The binder, an antibody Fv, covers a surface of a Burkholderiaceae DUF2591 domain-containing protein formed by the N-terminal segment, a proline-bearing loop, a largely hydrophobic strand and a pair of phenylalanines near the C-terminus. All structures and outcomes described here are computed predictions that have not been checked by measurement.

Target sequence: MHPIEVASLVGAALDYWVARSLDMRTPVIVAERHGTDECLVEVDGTVFETFAPSADEEVCDKIIGASPVRLMRIGTPIGPAWAALTPTGLRFISVSWRIAALRALVALRYGAFVFDEVET

Starting design: VH: QVQLVQSGAEVKKPGSSVKVSCKASGGTFRDYAIHWVRQAPGQGLEWMGIIFPRQDVTYYNQRFKGRVTITADESTSTAYMELSSLRSEDTAVYYCARPQGGDNPSGYFEVWGQGTLVTVSS VL: DIVMTQTPLSLSVTPGQPASISCRSSQSLLHKNLFFRLHWYLQKPGQSPQLLIYEASFRASGVPDRFSGSGSGTDFTLKISRVEAEDVGVYYCMQSLRSRSTFGQGTKLEIK

The predicted pose of the binder on its target:
Amino acid sequence: MHPIEVASLVGAALDYWVARSLDMRTPVIVAERHGTDECLVEVDGTVFETFAPSADEEVCDKIIGASPVRLMRIGTPIGPAWAALTPTGLRFISVSWRIAALRALVALRYGAFVFDEVET
Amino acid sequence: QVQLVQSGAEVKKPGSSVKVSCKASGGTFRDYAIHWVRQAPGQGLEWMGIIFPRQDVTYYNQRFKGRVTITADESTSTAYMELSSLRSEDTAVYYCARPQGGDNPSGYFEVWGQGTLVTVSS
Amino acid sequence: DIVMTQTPLSLSVTPGQPASISCRSSQSLLHKNLFFRLHWYLQKPGQSPQLLIYEASFRASGVPDRFSGSGSGTDFTLKISRVEAEDVGVYYCMQSLRSRSTFGQGTKLEIK
């Protein structure tokens, strides 16, 4: 296993761990679409669809609106940003409220680290 | 407040092994990573590795080439570092270190053990 | 591996005068969480290291305000506005950007 800081998650990796946090079916990361990684989830039997709450405001808003994650504006060394907080006091910071909030959502289940399982 | 108390000084012969203990008190043990850092006499600090006690996951500085084993025992709140095939250049003070609490996202070491001197001599 | 380079490696200061220690990293230490993963420790003679500054600029609990940290990207500075006798020891910068931490070589501070 390899430890990955939740505070460093972006893009498809963040989407994957969000899917894991929500107990979605068979989340996978694929590399060939548009030259960037995407997270897919199993929707109906063998059908897989893109799951990208980190890039989709409507999807993210629905997920976060149902969660205890709190958001606030803060200052950082590089300018204003969003802080997302878990009820246990973990704090996740990004210029994107979506990324901050989704990191906090992952941390609700896994804490500050996720552990990458070896894939072959 | 978390405190880390390490086992006492040891004198070892080349080729043998040493196992240093680090007992945590005053805080949650299983949810926080424990790091090991060593310092040869008159030298700087060298990071050796980390353990995540809950997952029993370890990651090592490859400079030690598989000679280091880090373990943890949640029931006693104690981490261990074992260094095998000892050489004279392994003479050092060995420290364990960790964050103080759960709101430390940055991985800096707020709490240090007192250090354990390991002397390797013929 | 991220290489950390401190300058100077030794510093001799008259009490009451300022001191400045530089730390440079081989790559940016800006974390995706928008703070710098650069920390400063002091090791007083015969003691374990102790945290002084975390995330480039925040003082640890109990650290006097004559200590300050600054910098960004790859260049960081620790300043002591007025050196006191109790400040003697070796100062280390450390990066924690990824799972493996690395230290600078250390800067020994002495009183003239």

Binder residues are marked HC (heavy chain) or LC (light chain), and unmarked residues belong to the target. Numbering is sequential along each chain. The baseline is the best design so far.

## Candidate 1

LC Lys32Asp + LC Phe35Met alters CDR-L1, where the lysine rests against Ser8 and the phenylalanine against Thr76, Pro77 and Ile93. Predicted affinity increases relative to the starting design, and both substitutions enter the baseline.

LC Asp32 adds a hydrogen bond to Ser8, while LC Met35 retains only Pro77. A short carboxylate suits a serine hydroxyl and may explain the gain, although the two substitutions are not tested separately.

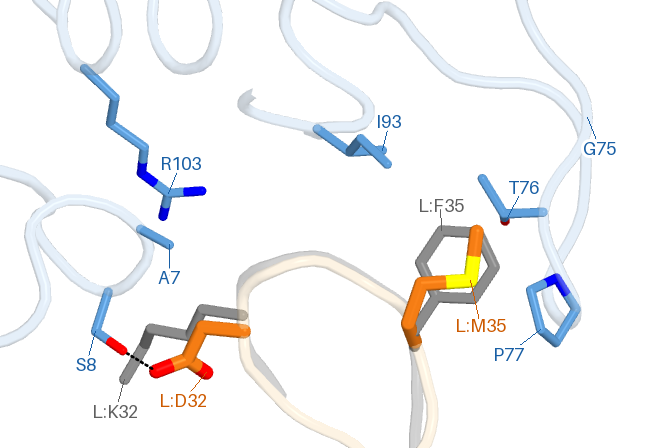
LC Lys32Asp + LC Phe35Met near Ser8, Pro77 and Ile93, with old side chains gray, new ones orange and target residues blue. These views use one predicted model apiece and draw its polar contacts as dashes; the description keeps to bonds found in a majority of the models.

## Candidate 2

HC Gln55Val + HC Pro105Trp replaces a CDR-H2 residue touching Phe115 and a CDR-H3 residue touching Ala112. Following these substitutions, the modelled complex is less stable, and the baseline stands.

The valine reaches Met1 and Phe115, and the tryptophan spans Leu90, Ala112 and Phe113, but HC Val57 loses Phe115. Losing proline's restraint on the loop may outweigh the wider contact.

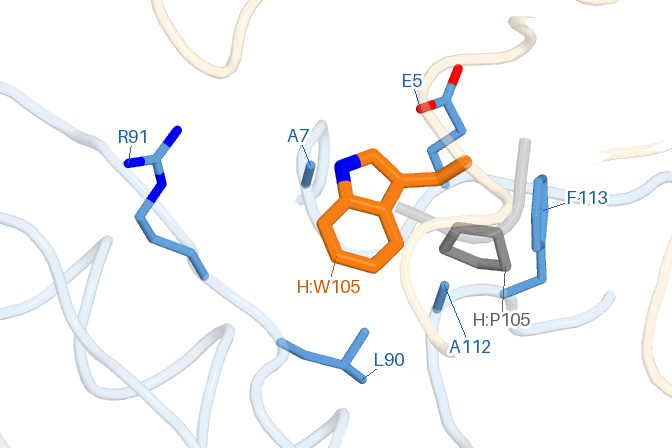
HC Pro105Trp near Leu90, Ala112 and Phe113, with the old binder overlaid on the new pose.

## Candidate 3

In HC Asn104Asp + LC Phe36Tyr, the CDR-H3 asparagine has no steady target contact, and the CDR-L1 phenylalanine lies against Pro77. Computed binding is roughly at parity with the baseline, which is retained.

The aspartate only grazes Leu90, and the tyrosine preserves the ring contact with Pro77, consistent with a conservative exchange.

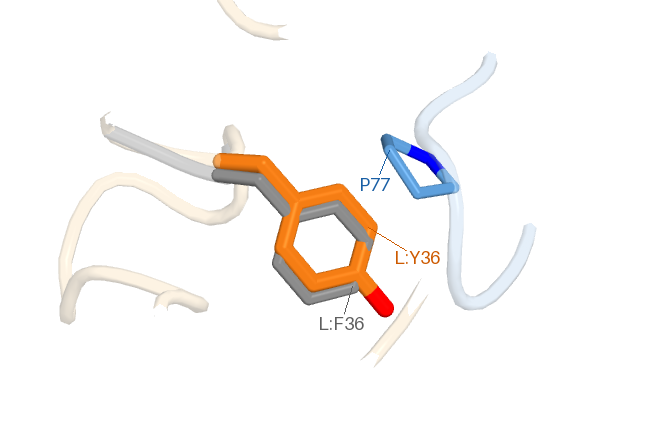
LC Phe36Tyr beside Pro77.

## Candidate 4

HC Asp103Asn + LC His31Arg changes a CDR-H3 aspartate that skims Gly89, Leu90 and Arg91, and a CDR-L1 histidine that touches Ala7 and hydrogen-bonds to Glu5 and Ser8. Set against the baseline, the variant is predicted to be a far weaker binder and is dropped.

Its placement on the target is uncertain. Arginine could complement Glu5 in charge but may be too long to reproduce the histidine's hydrogen bonds.

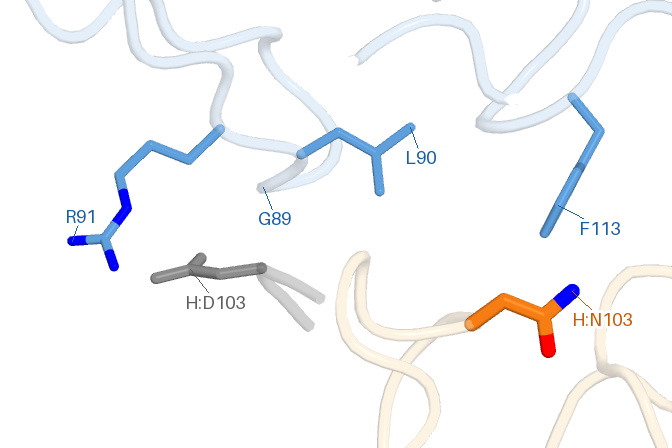
HC Asp103Asn near Gly89, Leu90 and Arg91, overlaid on the earlier pose.

## Candidate 5

HC Phe52Arg + LC Phe36Tyr replaces the CDR-H2 ring contacting Pro3, Phe113 and Phe115, along with the CDR-L1 ring on Pro77. Predicted affinity rises above the baseline, and both substitutions are carried forward.

Both new residues keep these partners. Elsewhere, HC Pro105 gains Glu5, LC Met35 gains Ile93 and HC Tyr59 loses Pro3. Arginine's flat guanidinium can interact favorably with aromatic rings. It is the likelier contributor, since the tyrosine also appears in the neutral pair of candidate 3.

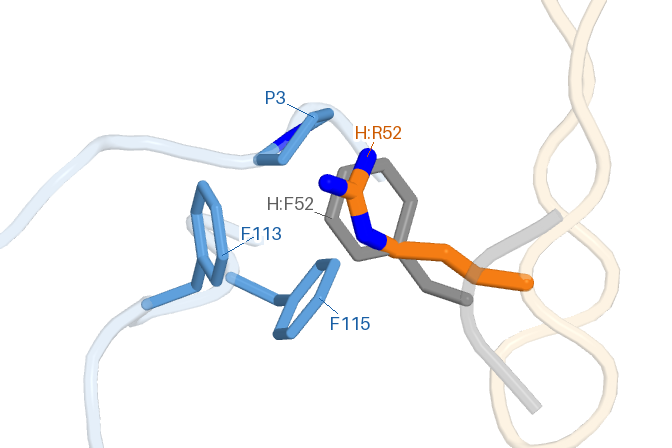
HC Phe52Arg beside Pro3, Phe113 and Phe115.

## Candidate 6

HC Gln55Arg + HC Pro105Lys places positive charges where glutamine meets Met1 and Phe115, and proline meets Glu5, Ala112 and Phe113. The resulting complex is predicted to be much less stable, so neither is kept.

No reliable pose emerges. Long, charged side chains may fit these mostly nonpolar sites poorly, and the loop may again miss its proline.

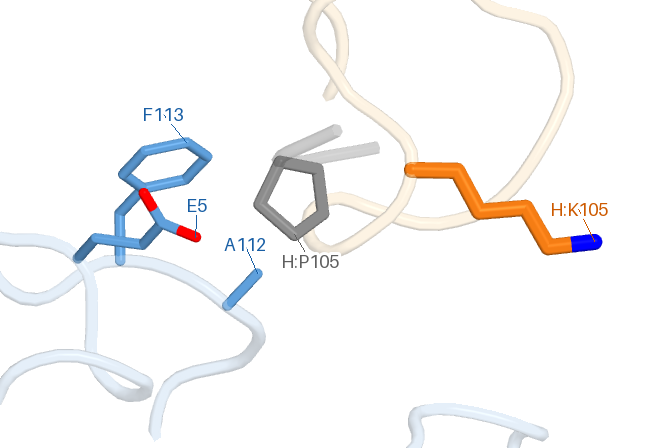
HC Pro105Lys near Glu5, Ala112 and Phe113, overlaid on the earlier pose.

## Candidate 7

LC Leu34Gly + LC Met35Tyr alters a CDR-L1 leucine nestled among Thr76, Ile78, Ile93 and Ser94, and its neighbor on Ile93. Computed binding shows a large loss relative to the baseline, which stays.

The new contacts cannot be assigned. Glycine probably leaves the hydrophobic patch uncovered and loosens the loop, though the tyrosine may also contribute.

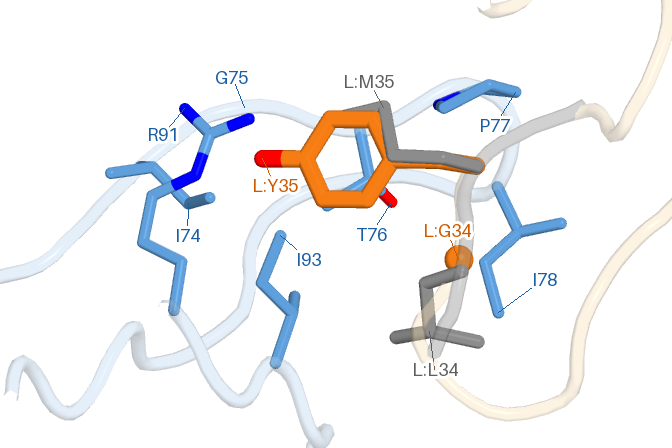
LC Leu34Gly + LC Met35Tyr near Thr76, Ile78 and Ile93, overlaid on the earlier pose.

## Candidate 8

HC Gln55Ile + HC Val57Phe changes CDR-H2 residues that both touch Met1, with the glutamine also reaching Phe115. The variant is predicted to bind about as well as the baseline and is not adopted.

The isoleucine meets Pro3, Phe113 and Phe115, and the phenylalanine meets Pro3, while HC Arg52 loses Phe115. The added hydrophobicity appears merely to redistribute contact.

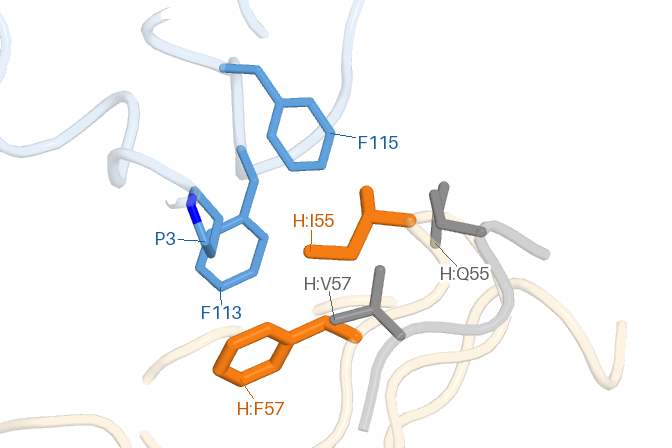
HC Gln55Ile + HC Val57Phe near Pro3, Phe113 and Phe115, with the old binder overlaid on the new pose.

## Candidate 9

HC Pro105Asn + LC Tyr36Gln puts amides in place of the proline against Glu5, Ala112 and Phe113 and the tyrosine against Pro77. Expected affinity falls far below the baseline, and the pair is discarded.

The binding geometry is unresolved. Flexible, polar side chains are plausibly poor substitutes for rings lying on largely nonpolar surfaces.

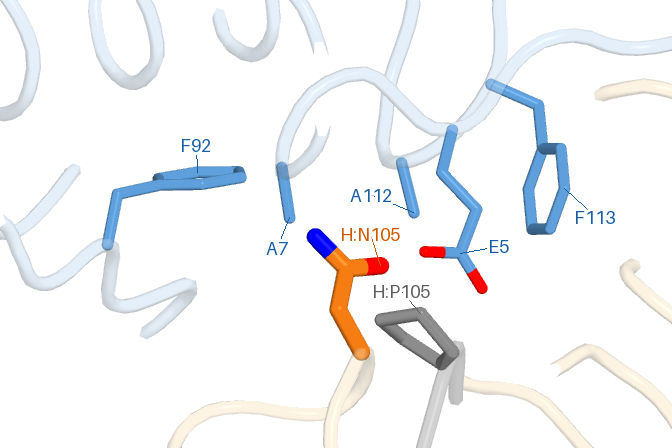
HC Pro105Asn near Glu5, Ala112 and Phe113.

## Candidate 10

HC Asp103Ile + LC Asp32Val replaces aspartates that, respectively, touch Phe113 and hydrogen-bond to Ser8. Following the change, the modelled complex is far less stable, leaving the baseline in place.

The variant cannot be positioned with confidence. One possible cause is that valine's side chain cannot hydrogen-bond to Ser8.

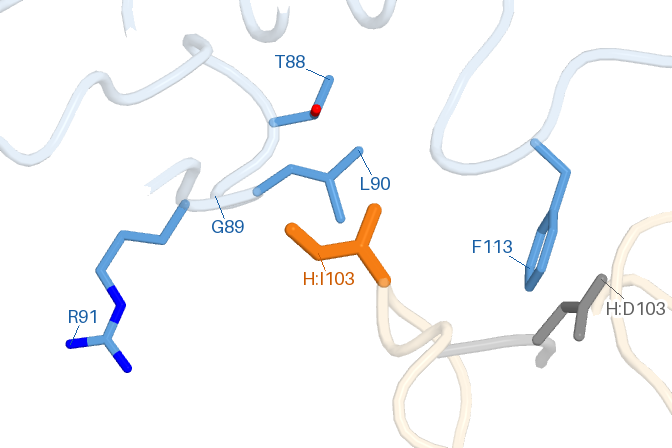
HC Asp103Ile near Leu90, Arg91 and Phe113, overlaid on the earlier pose.

## Candidate 11

HC Arg52Phe + HC Phe109Met reverts the arginine on Pro3, Phe113 and Phe115 and changes a CDR-H3 residue with no persistent target contact. The result for predicted binding is a loss, and the baseline holds.

HC Phe52 now reaches only Phe113, and HC Met109 makes no steady contact. This supports a preference for HC Arg52, although an indirect effect of the methionine remains possible.

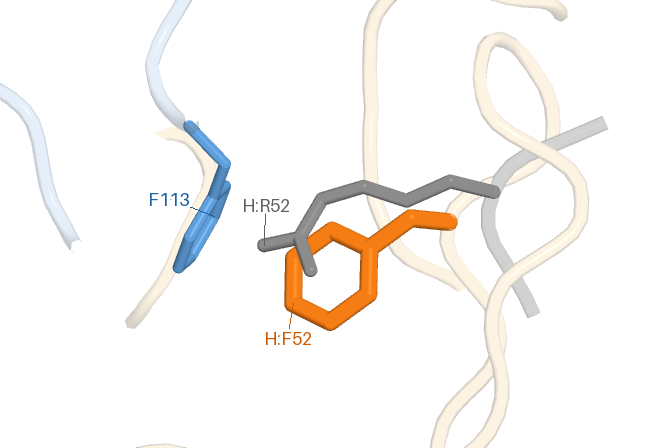
HC Arg52Phe beside Phe113, with the old binder overlaid on the new pose.

## Candidate 12

HC Gln55Met + LC Asp32Ile exchanges the glutamine beside Met1 and Phe115 and the aspartate bonded to Ser8. Against the baseline, this is a much weaker predicted binder, and it is set aside.

No dependable arrangement is found. As in candidate 10, a branched hydrocarbon may be a poor partner for the serine hydroxyl.

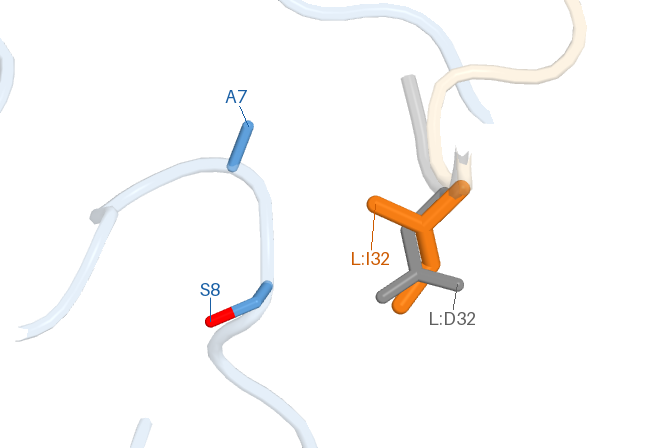
LC Asp32Ile beside Ala7 and Ser8.

## Candidate 13

LC Leu30Tyr + LC Asn33Asp alters CDR-L1, where the leucine brushes Pro77 and Ile78, and the asparagine touches Ala7 and hydrogen-bonds to the backbone of Arg91 and Ile93. Modelled affinity drops sharply, and the baseline is unchanged.

The pose is too uncertain to interpret. Aspartate lacks asparagine's side-chain donor, so it may fail to satisfy a backbone carbonyl. The bulkier tyrosine could also interfere.

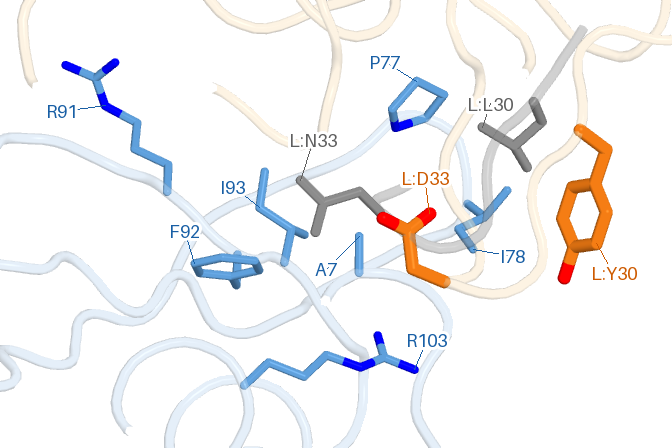
LC Leu30Tyr + LC Asn33Asp near Pro77, Ile78, Arg91 and Ile93.

## Candidate 14

HC Pro105Met + LC Asp32Thr replaces the proline contacting Glu5, Ala112 and Phe113 and the aspartate paired with Ser8. The computed complex is much less stable, and neither substitution is retained.

The binder shifts. The methionine meets Leu90, Phe92 and Ala112, while the threonine hydrogen-bonds to the Ala7 backbone. HC Asp103 trades Phe113 for a salt bridge with Arg91, and HC Arg52 loses Phe115. The new interactions apparently do not compensate for those displaced.

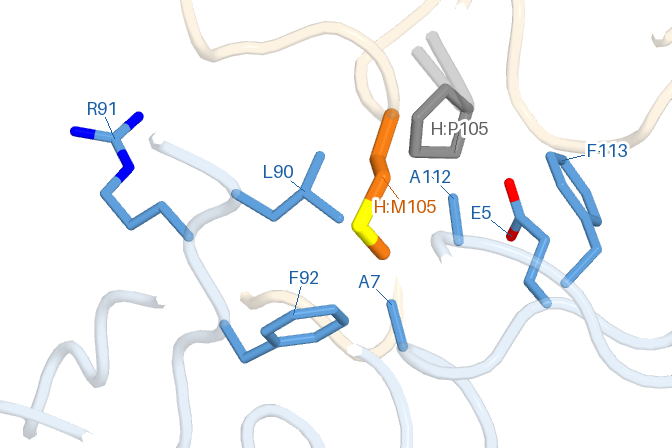
HC Pro105Met near Leu90, Phe92, Ala112 and Phe113.

## Final design

Candidate 5 is the best overall, carrying HC Phe52Arg + LC Lys32Asp + LC Phe35Met + LC Phe36Tyr. It is predicted to bind far better than the starting design, with a confidently modelled interface.

Final sequence: VH: QVQLVQSGAEVKKPGSSVKVSCKASGGTFRDYAIHWVRQAPGQGLEWMGIIRPRQDVTYYNQRFKGRVTITADESTSTAYMELSSLRSEDTAVYYCARPQGGDNPSGYFEVWGQGTLVTVSS VL: DIVMTQTPLSLSVTPGQPASISCRSSQSLLHDNLMYRLHWYLQKPGQSPQLLIYEASFRASGVPDRFSGSGSGTDFTLKISRVEAEDVGVYYCMQSLRSRSTFGQGTKLEIK

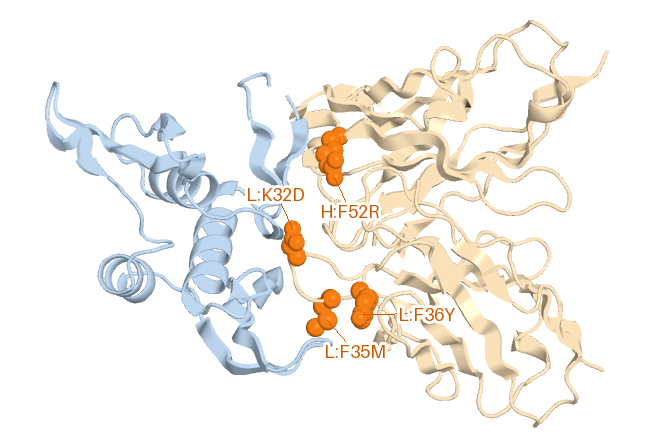
The whole final complex, with the target pale blue, the binder pale orange and the substituted side chains as orange spheres.

In CDR-L1, the predictions favor closely matched polar partners: LC His31 and the salt-bridging LC Arg37 at Glu5, LC Asp32 at Ser8, and LC Asn33 along the Arg91 and Ile93 backbone. Beside them, they favor hydrophobic LC Leu34 and LC Met35 over Ile93, and an aromatic ring at LC position 36 against Pro77. Around Phe113 and Phe115, they favor HC Arg52 and the compact, rigid HC Pro105, while HC positions 55 and 57 can accept greater hydrophobicity without evident benefit.

The predictions disfavor replacing HC Pro105, placing beta-branched residues at LC position 32, disturbing the CDR-L1 hydrogen bonds or stripping that loop of hydrophobic side chains. Because every candidate combines two substitutions, these preferences for individual positions remain inferences.